# Antibody substitutions against a DUF2845 domain-containing protein

Target, a DUF2845 domain-containing protein from Geopsychrobacteraceae: MKTAFFYILTAVVLSLPATDSFALRCGSKLVAEGDYKYKVLLACGPPVSREVIGYIDREQRDERIRVMKIEEWIIKSNNVYYRLEFEGNVLVNVDWVDRQ

Starting antibody Fv: VH: QVQLVQSGAEVKKPGASVKVSCKASGYTFTDYNIHWVRQAPGQGLEWMGNIIRKSGKTNYAEKFKNRVTMTRDTSISTAYMELSRLRSDDTAVYYCARQSPPEGLAYWGQGTLVTVSS VL: DIVMTQSPLSLPVTPGEPASISCRSSQNLLDKFGINQLEWYLQKPGQSPQLLIYKASDRASGVPDRFSGSGSGTDFTLKISRVEAEDVGVYYCFQSLHYPDTFGQGTKVEIK

The two are predicted to dock like this:
């Protein structure tokens, strides 16, 4: 009597857990760190506010060389205000505006 | 699914310290703030403080500022609240909660009863 | 600290009837964007608190539409259009505009 090796062919449904991740969404468009400034502008439209908040400088032979600007945008999306920080044209930080 | 699981109940003597843990799952741990709220038996909810998602900076209610330390270990997705120099009126259920914009504190741990008795 | 004052503190209700809970803050809760940083929580007997309302009037996910929030600035109201047995518990208003965050004293809703 041959034991039929019963492979339960479980189609391994790799049900990846739905991970709730923080992300800025403007309409149907997702905004992530690493995006270029023009992509964010196209996705979210013009910010409520924008401001140069600093510069990245490099010291070379006792001189301060201004390499790029640091710019802050405030964007309203889904009744939440977000603070975006750009180094040059690259989005490097997205955070919701916490109190005050 | 988002879940916050807290450490078990503790019995302490006055003057001791307690450290309550809150293990998060189902989300990227550093994407959201964690708050700590306590409730003495038969009493209302009392906000104790929070830890800010990316920076790990803490904000404490003045009442607890000299006795509370809120920390986290991001490698194991766990937040901690330590309360020192315990008194009998620190007997309470201690909750962790995740701040979930645009909503408020949408996810809560099950609570940890800390009993301080002589 | 912002003081949150609820009224009434005890609210016996008959099922099927409306209920209304008042919350006053000692300071204006409108943020710099004109959003009220006011939330309502329900703690059912033996359970952790659950979020009902945020931004004074927005229902949290999964909250039945018999719950509604209203008000702005310093005066806020939670209404339950038809109270059900599962709505018993303690209701808290909560401000998250200025540190330290603060709760109201709670309103215990119970069946007559």
């Amino acid at each position: 009597m041959k034991t039929a090796f019963f492979y339960i062919l479980t189609a391994v449904v790799l049900s990846l857990p739905a991970t709730d991740s923080f992300a800025l969404r403007c309409g149907s468009k997702l905004v992530a760190e690493g995006d270029y400034k023009y992509k964010v502008l196209l996705a979210c439209g013009p910010p409520v506010s924008r401001e140069v908040i600093g510069y990245i400088d490099r010291e070379q032979r006792d001189e301060r060389i201004r390499v790029m600007k640091i710019e802050e945008w405030i964007i309203k999306s889904n009744n939440v205000y977000y603070r975006l920080e750009f180094e040059g044209n690259v989005l490097v930080n997205v955070d919701w505006v916490d109190r005050q | 699914q988002v879940q916050l699981v807290q450490s078990g109940a503790e019995v302490k003597k006055p003057g001791a310290s307690v450290k309550v843990s809150c293990k998060a799952s189902g989300y990227t741990f550093t994407d959201y703030n964690i708050h700590w709220v306590r409730q003495a038996p038969g009493q209302g909810l009392e906000w104790m403080g929070n830890i800010i998602r990316k920076s790990g900076k803490t904000n404490y209610a003045e009442k607890f500022k000299n006795r509370v330390t809120m920390t986290r270990d991001t490698s194991i997705s766990t937040a901690y609240m330590e309360l020192s120099r315990l008194r009998s009126d620190d007997t309470a259920v201690y909750y962790c909660a995740r701040q979930s914009p645009p909503e408020g504190l949408a996810y809560w741990g099950q609570g940890t009863l800390v009993t301080v008795s002589s | 600290d912002i003081v949150m004052t609820q009224s009434p503190l005890s609210l016996p209700v008959t099922p099927g009837e409306p209920a209304s809970i008042s919350c006053r803050s000692s300071q204006n809760l409108l943020d710099k964007f004109g959003i009220n940083q006011l939330e309502w929580y329900l703690q059912k007997p033996g359970q952790s608190p659950q979020l009902l309302i945020y931004k004074a009037s927005d229902r949290a996910s999964g909250v039945p539409d018999r719950f509604s929030g209203s008000g702005s600035g310093t005066d806020f109201t939670l209404k339950i259009s038809r109270v059900e047995a599962e709505d018993v518990g303690v209701y808290y208003c909560f401000q998250s505009l200025h540190y330290p965050d603060t709760f109201g004293q709670g309103t215990k809703v119970e069946i007559k």

The site examined here comprised target strand residues I74, V80, Y81 and N93 to W96, with loop residues D20 to F22, E33, N78, N79 and V97 to Q100. It offered a mixture of hydrophobic, polar and charged side chains.

All structures, and all judgments of whether binding rose, fell or held, were computed rather than measured. Numbering is sequential along each chain, and binder residues are labelled heavy or light. Each mutant was built on and compared with the baseline, the best design up to that point. The first baseline was the starting Fv, which could not be placed reliably on the target.

## Heavy Y27H and light Y99I

Once heavy Y27H and light Y99I were in the sequence, predicted affinity was lower. The pair replaced tyrosines in CDR-H1 and CDR-L3 with smaller residues. Neither mutant nor baseline docked convincingly, so contacts could not explain the drop. The starting Fv was kept.

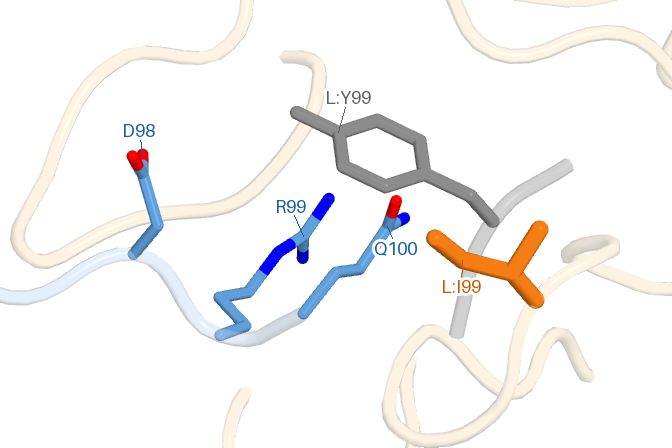
Light Y99I near target D98, R99 and Q100, with the old side chain gray, the new one orange and target residues blue. Dashes in these pictures mark polar contacts in a single prediction; the text follows the consensus of the predictions, so the two can differ.

## Light D31F

The light D31F variant gained a great deal of predicted affinity. With aspartate at this CDR-L1 position there had been no dependable pose, whereas phenylalanine settled against target V97, D98 and R99. The ring probably supplied a broad nonpolar surface for that loop, and removing a negative charge near target D98 may also have helped. This mutant became the baseline.

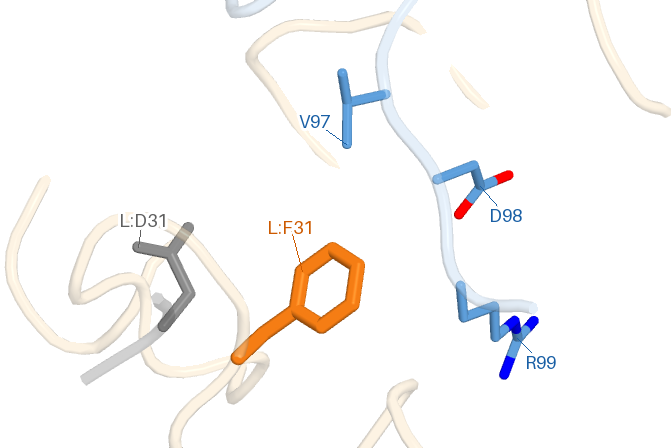
Light D31F beside target V97, D98 and R99.

## Heavy D31N and R53H

Predicted binding with heavy D31N and R53H improved. In CDR-H1, heavy N31 still lay against target F22 but lacked the aspartate's hydrogen bond to its backbone. In CDR-H2, heavy R53 had formed a salt bridge with target D95 and a hydrogen bond to the V94 backbone. Histidine instead hydrogen-bonded to target D95 and packed against it, retaining contact with F22 and W96.

Heavy N33 also came to rest on target W96. A compact polar ring may have fitted this patch more closely, though the two effects were not separated. Both substitutions were carried forward.

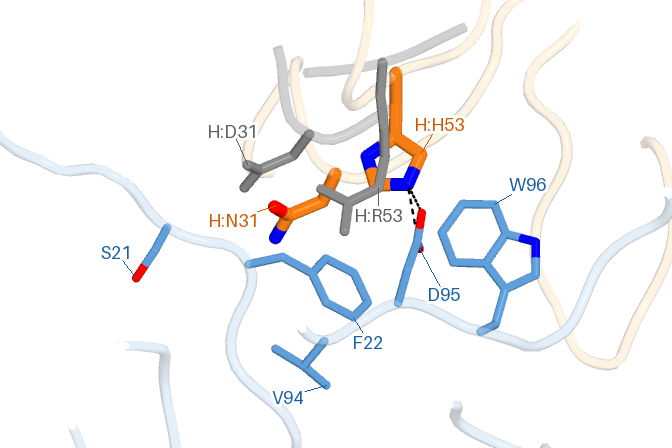
Heavy R53H and D31N with target S21, F22, V94, D95 and W96.

## Light F33N, K55F, S96R and H98W

If light F33N, K55F, S96R and H98W were made, the model suggested, binding would be severely compromised. No reliable pose remained. In the baseline, light F33 had covered target I74, Y81 and V97, light K55 had hydrogen-bonded to target N79, and the light S96 backbone had bonded to target R99, which light H98 only grazed. Losing both a hydrophobic ring and a hydrogen-bond donor was a plausible cause. The set was discarded.

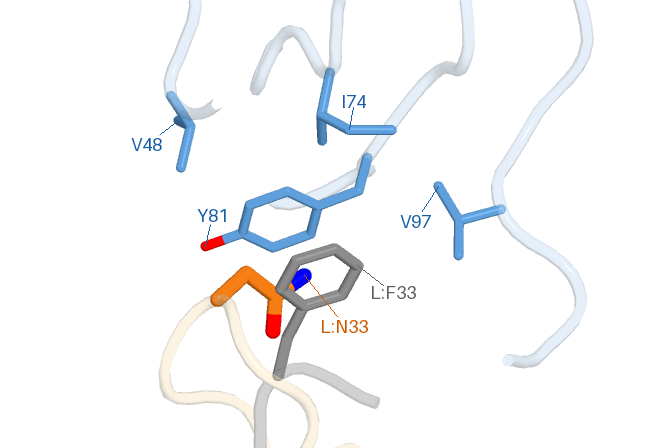
Light F33N with target V48, I74, Y81 and V97.

## Heavy H53F

Carrying heavy H53F, the binder was impaired in predicted binding relative to the baseline. Histidine had engaged target F22, D95 and W96, but phenylalanine made no lasting contact. Heavy N31 gained hydrogen bonds to target D95 and the V94 backbone, while light K55 lost one to target N79. Histidine and arginine can both donate a hydrogen bond to aspartate and phenylalanine cannot, which suggested that this position needed polarity. Heavy H53 was retained.

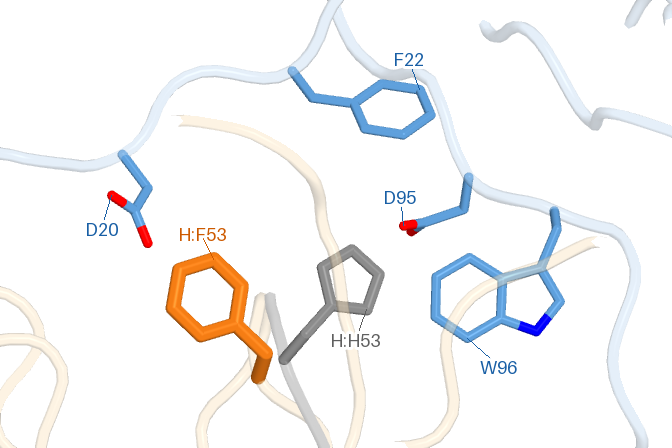
Heavy H53F with target D20, F22, D95 and W96.

## Light S96T

Light S96T came out about level with the baseline in the predictions. Serine and threonine at this CDR-L3 position both hydrogen-bonded to target R99 through their backbone, so the added methyl group apparently mattered little. Serine was kept.

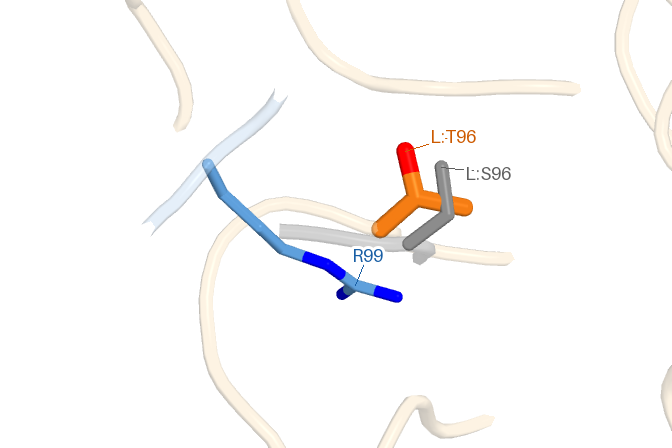
Light S96T beside target R99.

## Heavy N33R and light L97W

Once heavy N33R and light L97W were introduced, computed affinity was much lower. Heavy R33 kept the asparagine's contact with target W96 and added salt bridges to D95 and D98. Light L97 had only brushed target R99, while tryptophan packed against target Q100 and formed a backbone-to-backbone hydrogen bond with it. Heavy Q99 also reached target W96.

Elsewhere, heavy P102 lost its packing and light K55 a hydrogen bond at target N79, and light F33 left target V97. The larger side chains may have shifted the binder enough to outweigh the new contacts. Neither was kept.

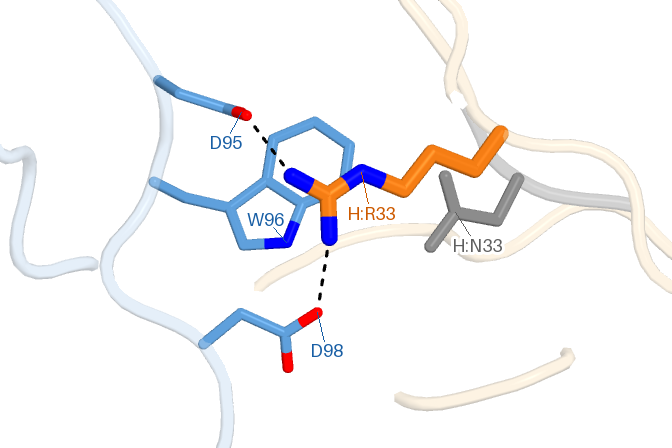
Heavy N33R with target D95, W96 and D98.

## Light F31S, K55R, L97W and D101N

The variant with light F31S, K55R, L97W and D101N lost much of its predicted affinity and could not be placed with confidence. It removed the light F31 ring from target V97 to R99 and neutralized light D101, the salt-bridge partner of target R99. It also changed the donor to target N79 and enlarged light L97 at the edge of target R99. No single cause was isolated, and the baseline stood.

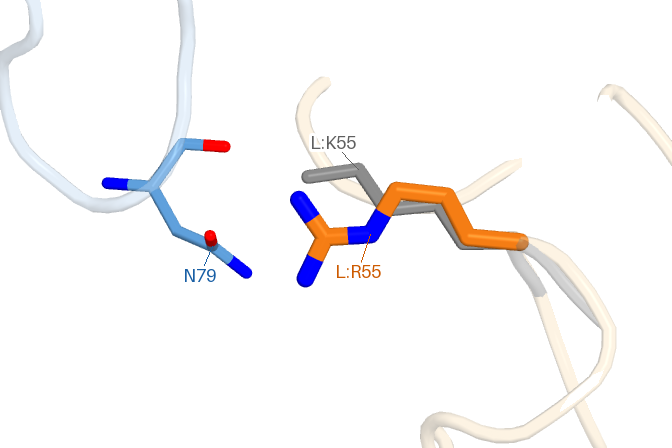
Light K55R near target N79, with the variant laid onto the earlier design's pose.

## Light Y54M and D101S

Predicted binding with light Y54M and D101S worsened sharply, leaving no trustworthy pose. Light Y54, a framework residue, had made only glancing contact with target N79, whereas light D101 in CDR-L3 had paired with the charge of target R99. Losing that salt bridge was the more obvious explanation, although the tyrosine might have supported nearby loops. Both were rejected.

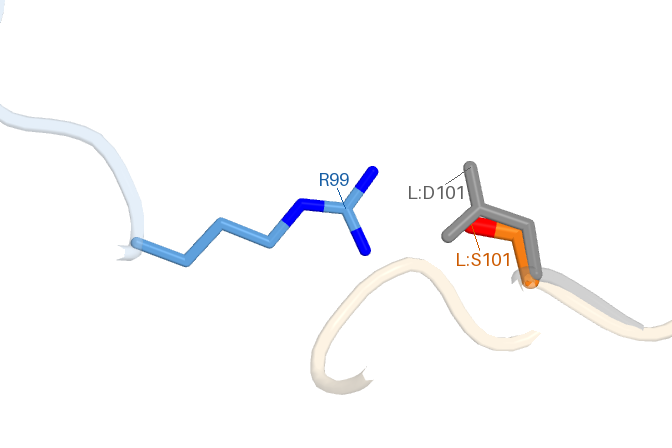
Light D101S near target R99, with the variant superposed on the earlier design's pose.

## Heavy H53I with light F31D, I35V and S96D

If heavy H53I and light F31D, I35V and S96D were made, modelled binding would be badly compromised. The mutant lacked a convincing pose. It removed the histidine bonded to target D95, shortened light I35 where it met target Y81, and put a charge on the residue whose backbone held target R99. It also restored light D31, present in the poorly docked starting Fv, which alone might have sufficed. Nothing was carried forward.

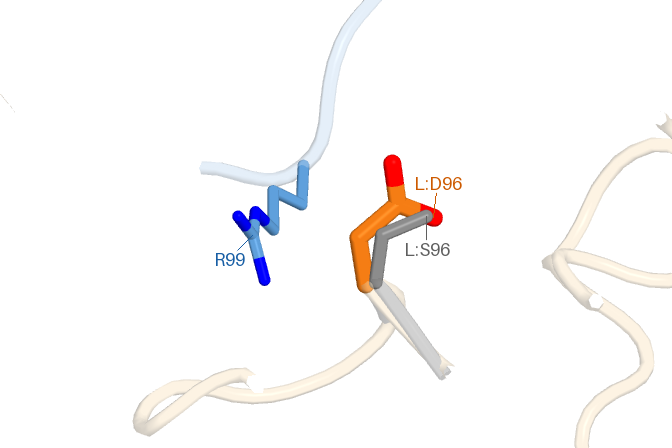
Light S96D near target R99, with the variant laid onto the earlier design's pose.

## Heavy T28G with light Q37M, L97F and H98Q

Carrying heavy T28G and light Q37M, L97F and H98Q, the binder was improved in predicted binding over the baseline. Heavy G28 just reached target D20 and light M37 just reached target D98, where their predecessors had made no consistent contact. Light positions 97 and 98 skimmed target R99 both before and after.

The clearer gains lay elsewhere: heavy Q99 hydrogen-bonded to target D98, and light Y99 packed against target Q100. Changes at the rim may have let these loops settle better, but no one substitution could be credited. All four entered the baseline.

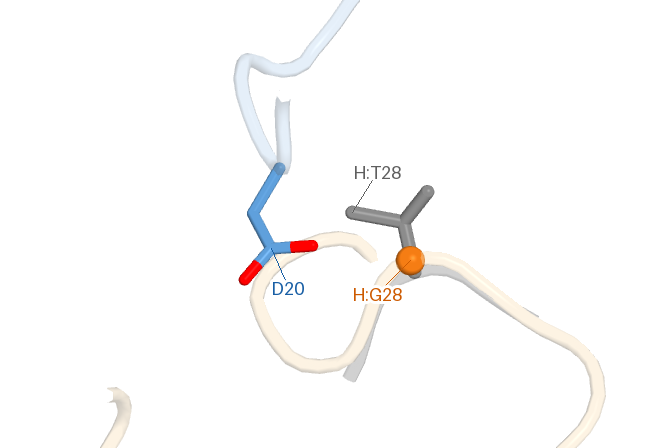
Heavy T28G beside target D20.

## Heavy H35E and light K55E

Heavy H35E with light K55E came out far behind the baseline in the calculations, without a dependable pose. Heavy H35 had been in marginal contact with target R99. Light K55, in CDR-L2, had hydrogen-bonded to both the side chain and backbone of target N79, and glutamate could not replace it as a donor. Added negative charge may also have suited a site containing target D95 and D98 poorly. The pair was dropped.

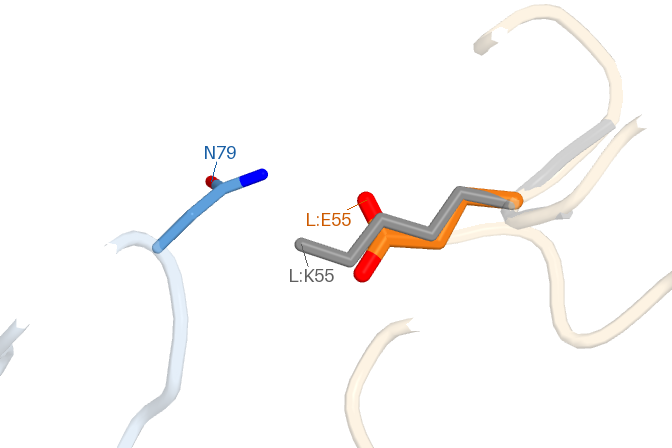
Light K55E near target N79, with the variant superposed on the earlier design's pose.

## Heavy F29W and P102G

Once heavy F29W and P102G were present, predicted affinity was lower. Heavy position 29 exchanged a faint contact with target D20 for one with S21. In CDR-H3, proline had packed against target N79 and V80, whereas glycine only brushed V80 and W96. Heavy Y32 also left target W96, and heavy H53 lost its hydrogen bond and packing with target D95. Either a more flexible CDR-H3 or a bulkier CDR-H1 could have been responsible. The baseline was unchanged.

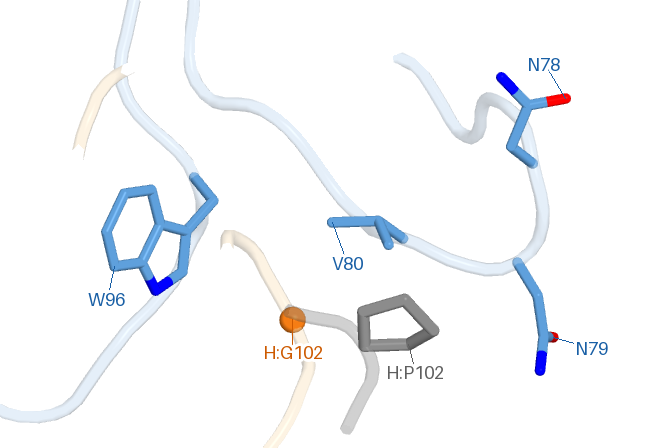
Heavy P102G with target N78, N79, V80 and W96.

## Heavy H53R and light F97L

The variant with heavy H53R and light F97L, both returns to starting residues, lost predicted affinity. Arginine recovered its salt bridge with target D95 and its bond to the V94 backbone, still touching F22 and W96. However, neighboring heavy K54 lost its own bond to that backbone and its packing on target D95, suggesting competition for the same spot.

Light position 97 remained peripheral to target R99, and light D58 gained a hydrogen bond to target N79. The result was consistent with a preference for heavy H53, without isolating it. Neither reversion was kept.

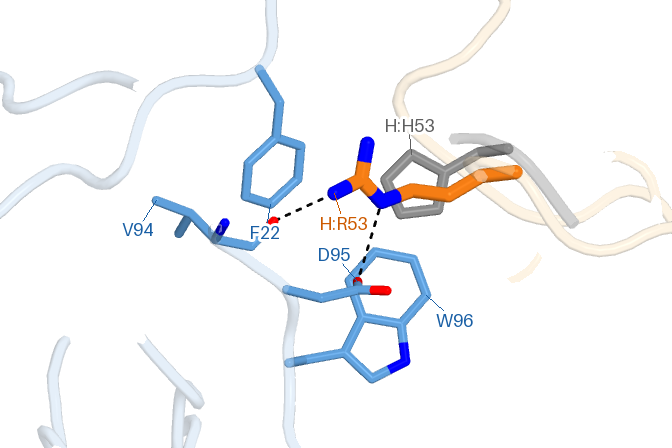
Heavy H53R with target F22, V94, D95 and W96.

## Light F33Y and Y54H

Modelled binding with light F33Y and Y54H worsened greatly. Light Y33 stayed on target I74 and Y81 but no longer reached V97, and light H54 lost the tyrosine's slight contact with target N79. Heavy P102 packing and a light K55 hydrogen bond at target N79 also disappeared. The hydroxyl may have fitted the hydrophobic patch poorly, or the framework change may have disturbed the adjacent lysine. The pair was set aside.

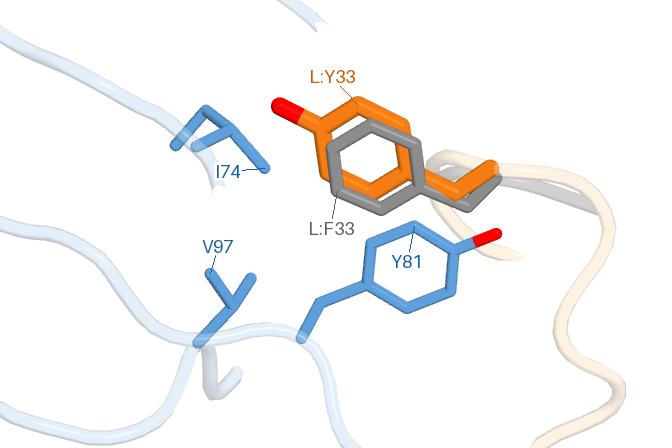
Light F33Y with target I74, Y81 and V97.

## Heavy F29W

If heavy F29W alone were made, the prediction ran, binding would be compromised. Phenylalanine had grazed target D20, and tryptophan held no stable contact. Heavy Y32 again left target W96, while heavy H53 lost its packing on target F22 and D95. This position usually points into the antibody and supports CDR-H1, so the larger ring probably displaced its neighbors. It could also account for the earlier decline alongside heavy P102G, leaving the cost of that glycine uncertain. Heavy F29 stayed.

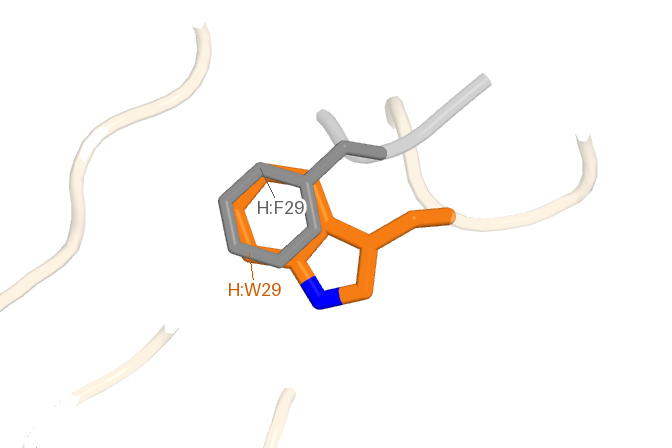
Heavy F29W, with the old binder laid onto the new pose and no target residue close enough to draw.

## Heavy N33K with light F33W, K55R and Y99R

Carrying heavy N33K and light F33W, K55R and Y99R, the binder was heavily impaired in predicted binding and had no credible pose. All four original residues had engaged the target: heavy N33 at W96, light F33 at I74, Y81 and V97, light K55 at N79, and light Y99 at R99 and Q100. Crowding was possible, as was repulsion between the new light R99 and target R99. The set was rejected.

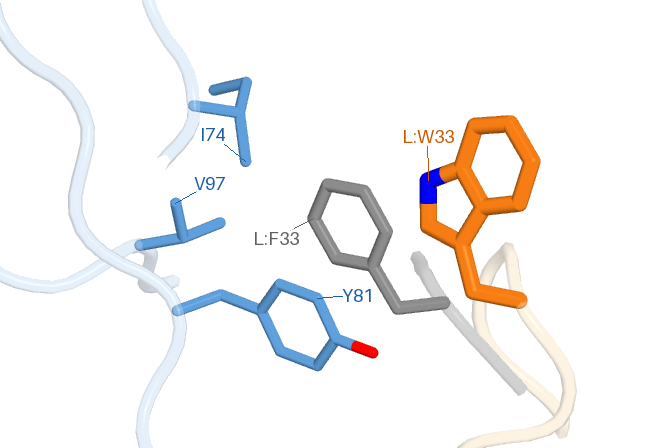
Light F33W with target I74, Y81 and V97, with the variant laid onto the earlier design's pose.

## Light F31V

Light F31V came out far behind the baseline in predicted binding. The binder adopted a different pose, with valine against target L42 and A43 instead of the V97 to R99 loop that phenylalanine had covered. Hydrophobicity alone was evidently insufficient, and the reach and flat face of the ring probably mattered. Light F31 was retained.

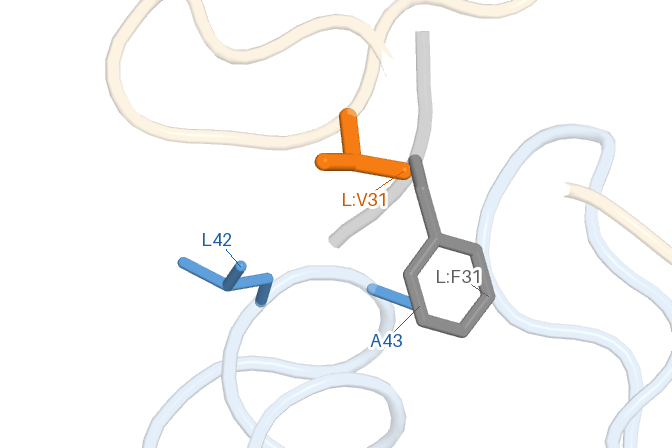
Light F31V with target L42 and A43, with the old binder laid onto the new pose.

## The resulting design

The best design overall carried heavy T28G, D31N and R53H with light D31F, Q37M, L97F and H98Q. It was predicted to bind far better than the starting Fv, with moderate confidence in the modelled interface.

Final Fv: VH: QVQLVQSGAEVKKPGASVKVSCKASGYGFTNYNIHWVRQAPGQGLEWMGNIIHKSGKTNYAEKFKNRVTMTRDTSISTAYMELSRLRSDDTAVYYCARQSPPEGLAYWGQGTLVTVSS VL: DIVMTQSPLSLPVTPGEPASISCRSSQNLLFKFGINMLEWYLQKPGQSPQLLIYKASDRASGVPDRFSGSGSGTDFTLKISRVEAEDVGVYYCFQSFQYPDTFGQGTKVEIK

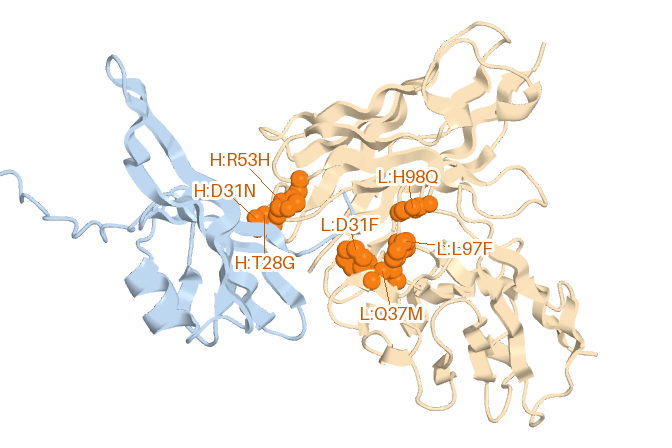
The whole final complex, with the target pale blue, the binder pale orange and side chains that differ from the start as orange spheres.

## What the predictions favored against this target

The clearest preference was for phenylalanine at light 31, across target V97 to R99. Aspartate and valine were each much poorer in single substitutions. Nearby, light F33 and I35 supplied hydrophobic cover for the patch formed by target I74, Y81 and V97. Polar or larger replacements for light F33 fared badly, though always in combination with other changes.

Around target F22, D95 and W96, the predictions favored a compact hydrogen-bonding ring at heavy 53. This apparently left room for heavy K54 to form a salt bridge with target E33 and hydrogen bonds to N93 and the V94 backbone. Heavy N31 lay on target F22, heavy Y32 and N33 on target W96, and the prolines at heavy 101 and 102 around target V80.

The favored polar partners were a lysine donor at light 55 for target N79, a glutamine at heavy 99 for target D98, and an acid at light 101 for target R99. These were supported by contacts or combined substitutions rather than individual tests. Light Y99 added packing on target R99 and Q100, and light 96 accepted either serine or threonine.

The predictions argued against shrinking light F31, putting a nonpolar ring at heavy 53, enlarging heavy F29, and replacing several contact residues at once. New salt bridges were no assurance of better predicted binding when established contacts were lost alongside them.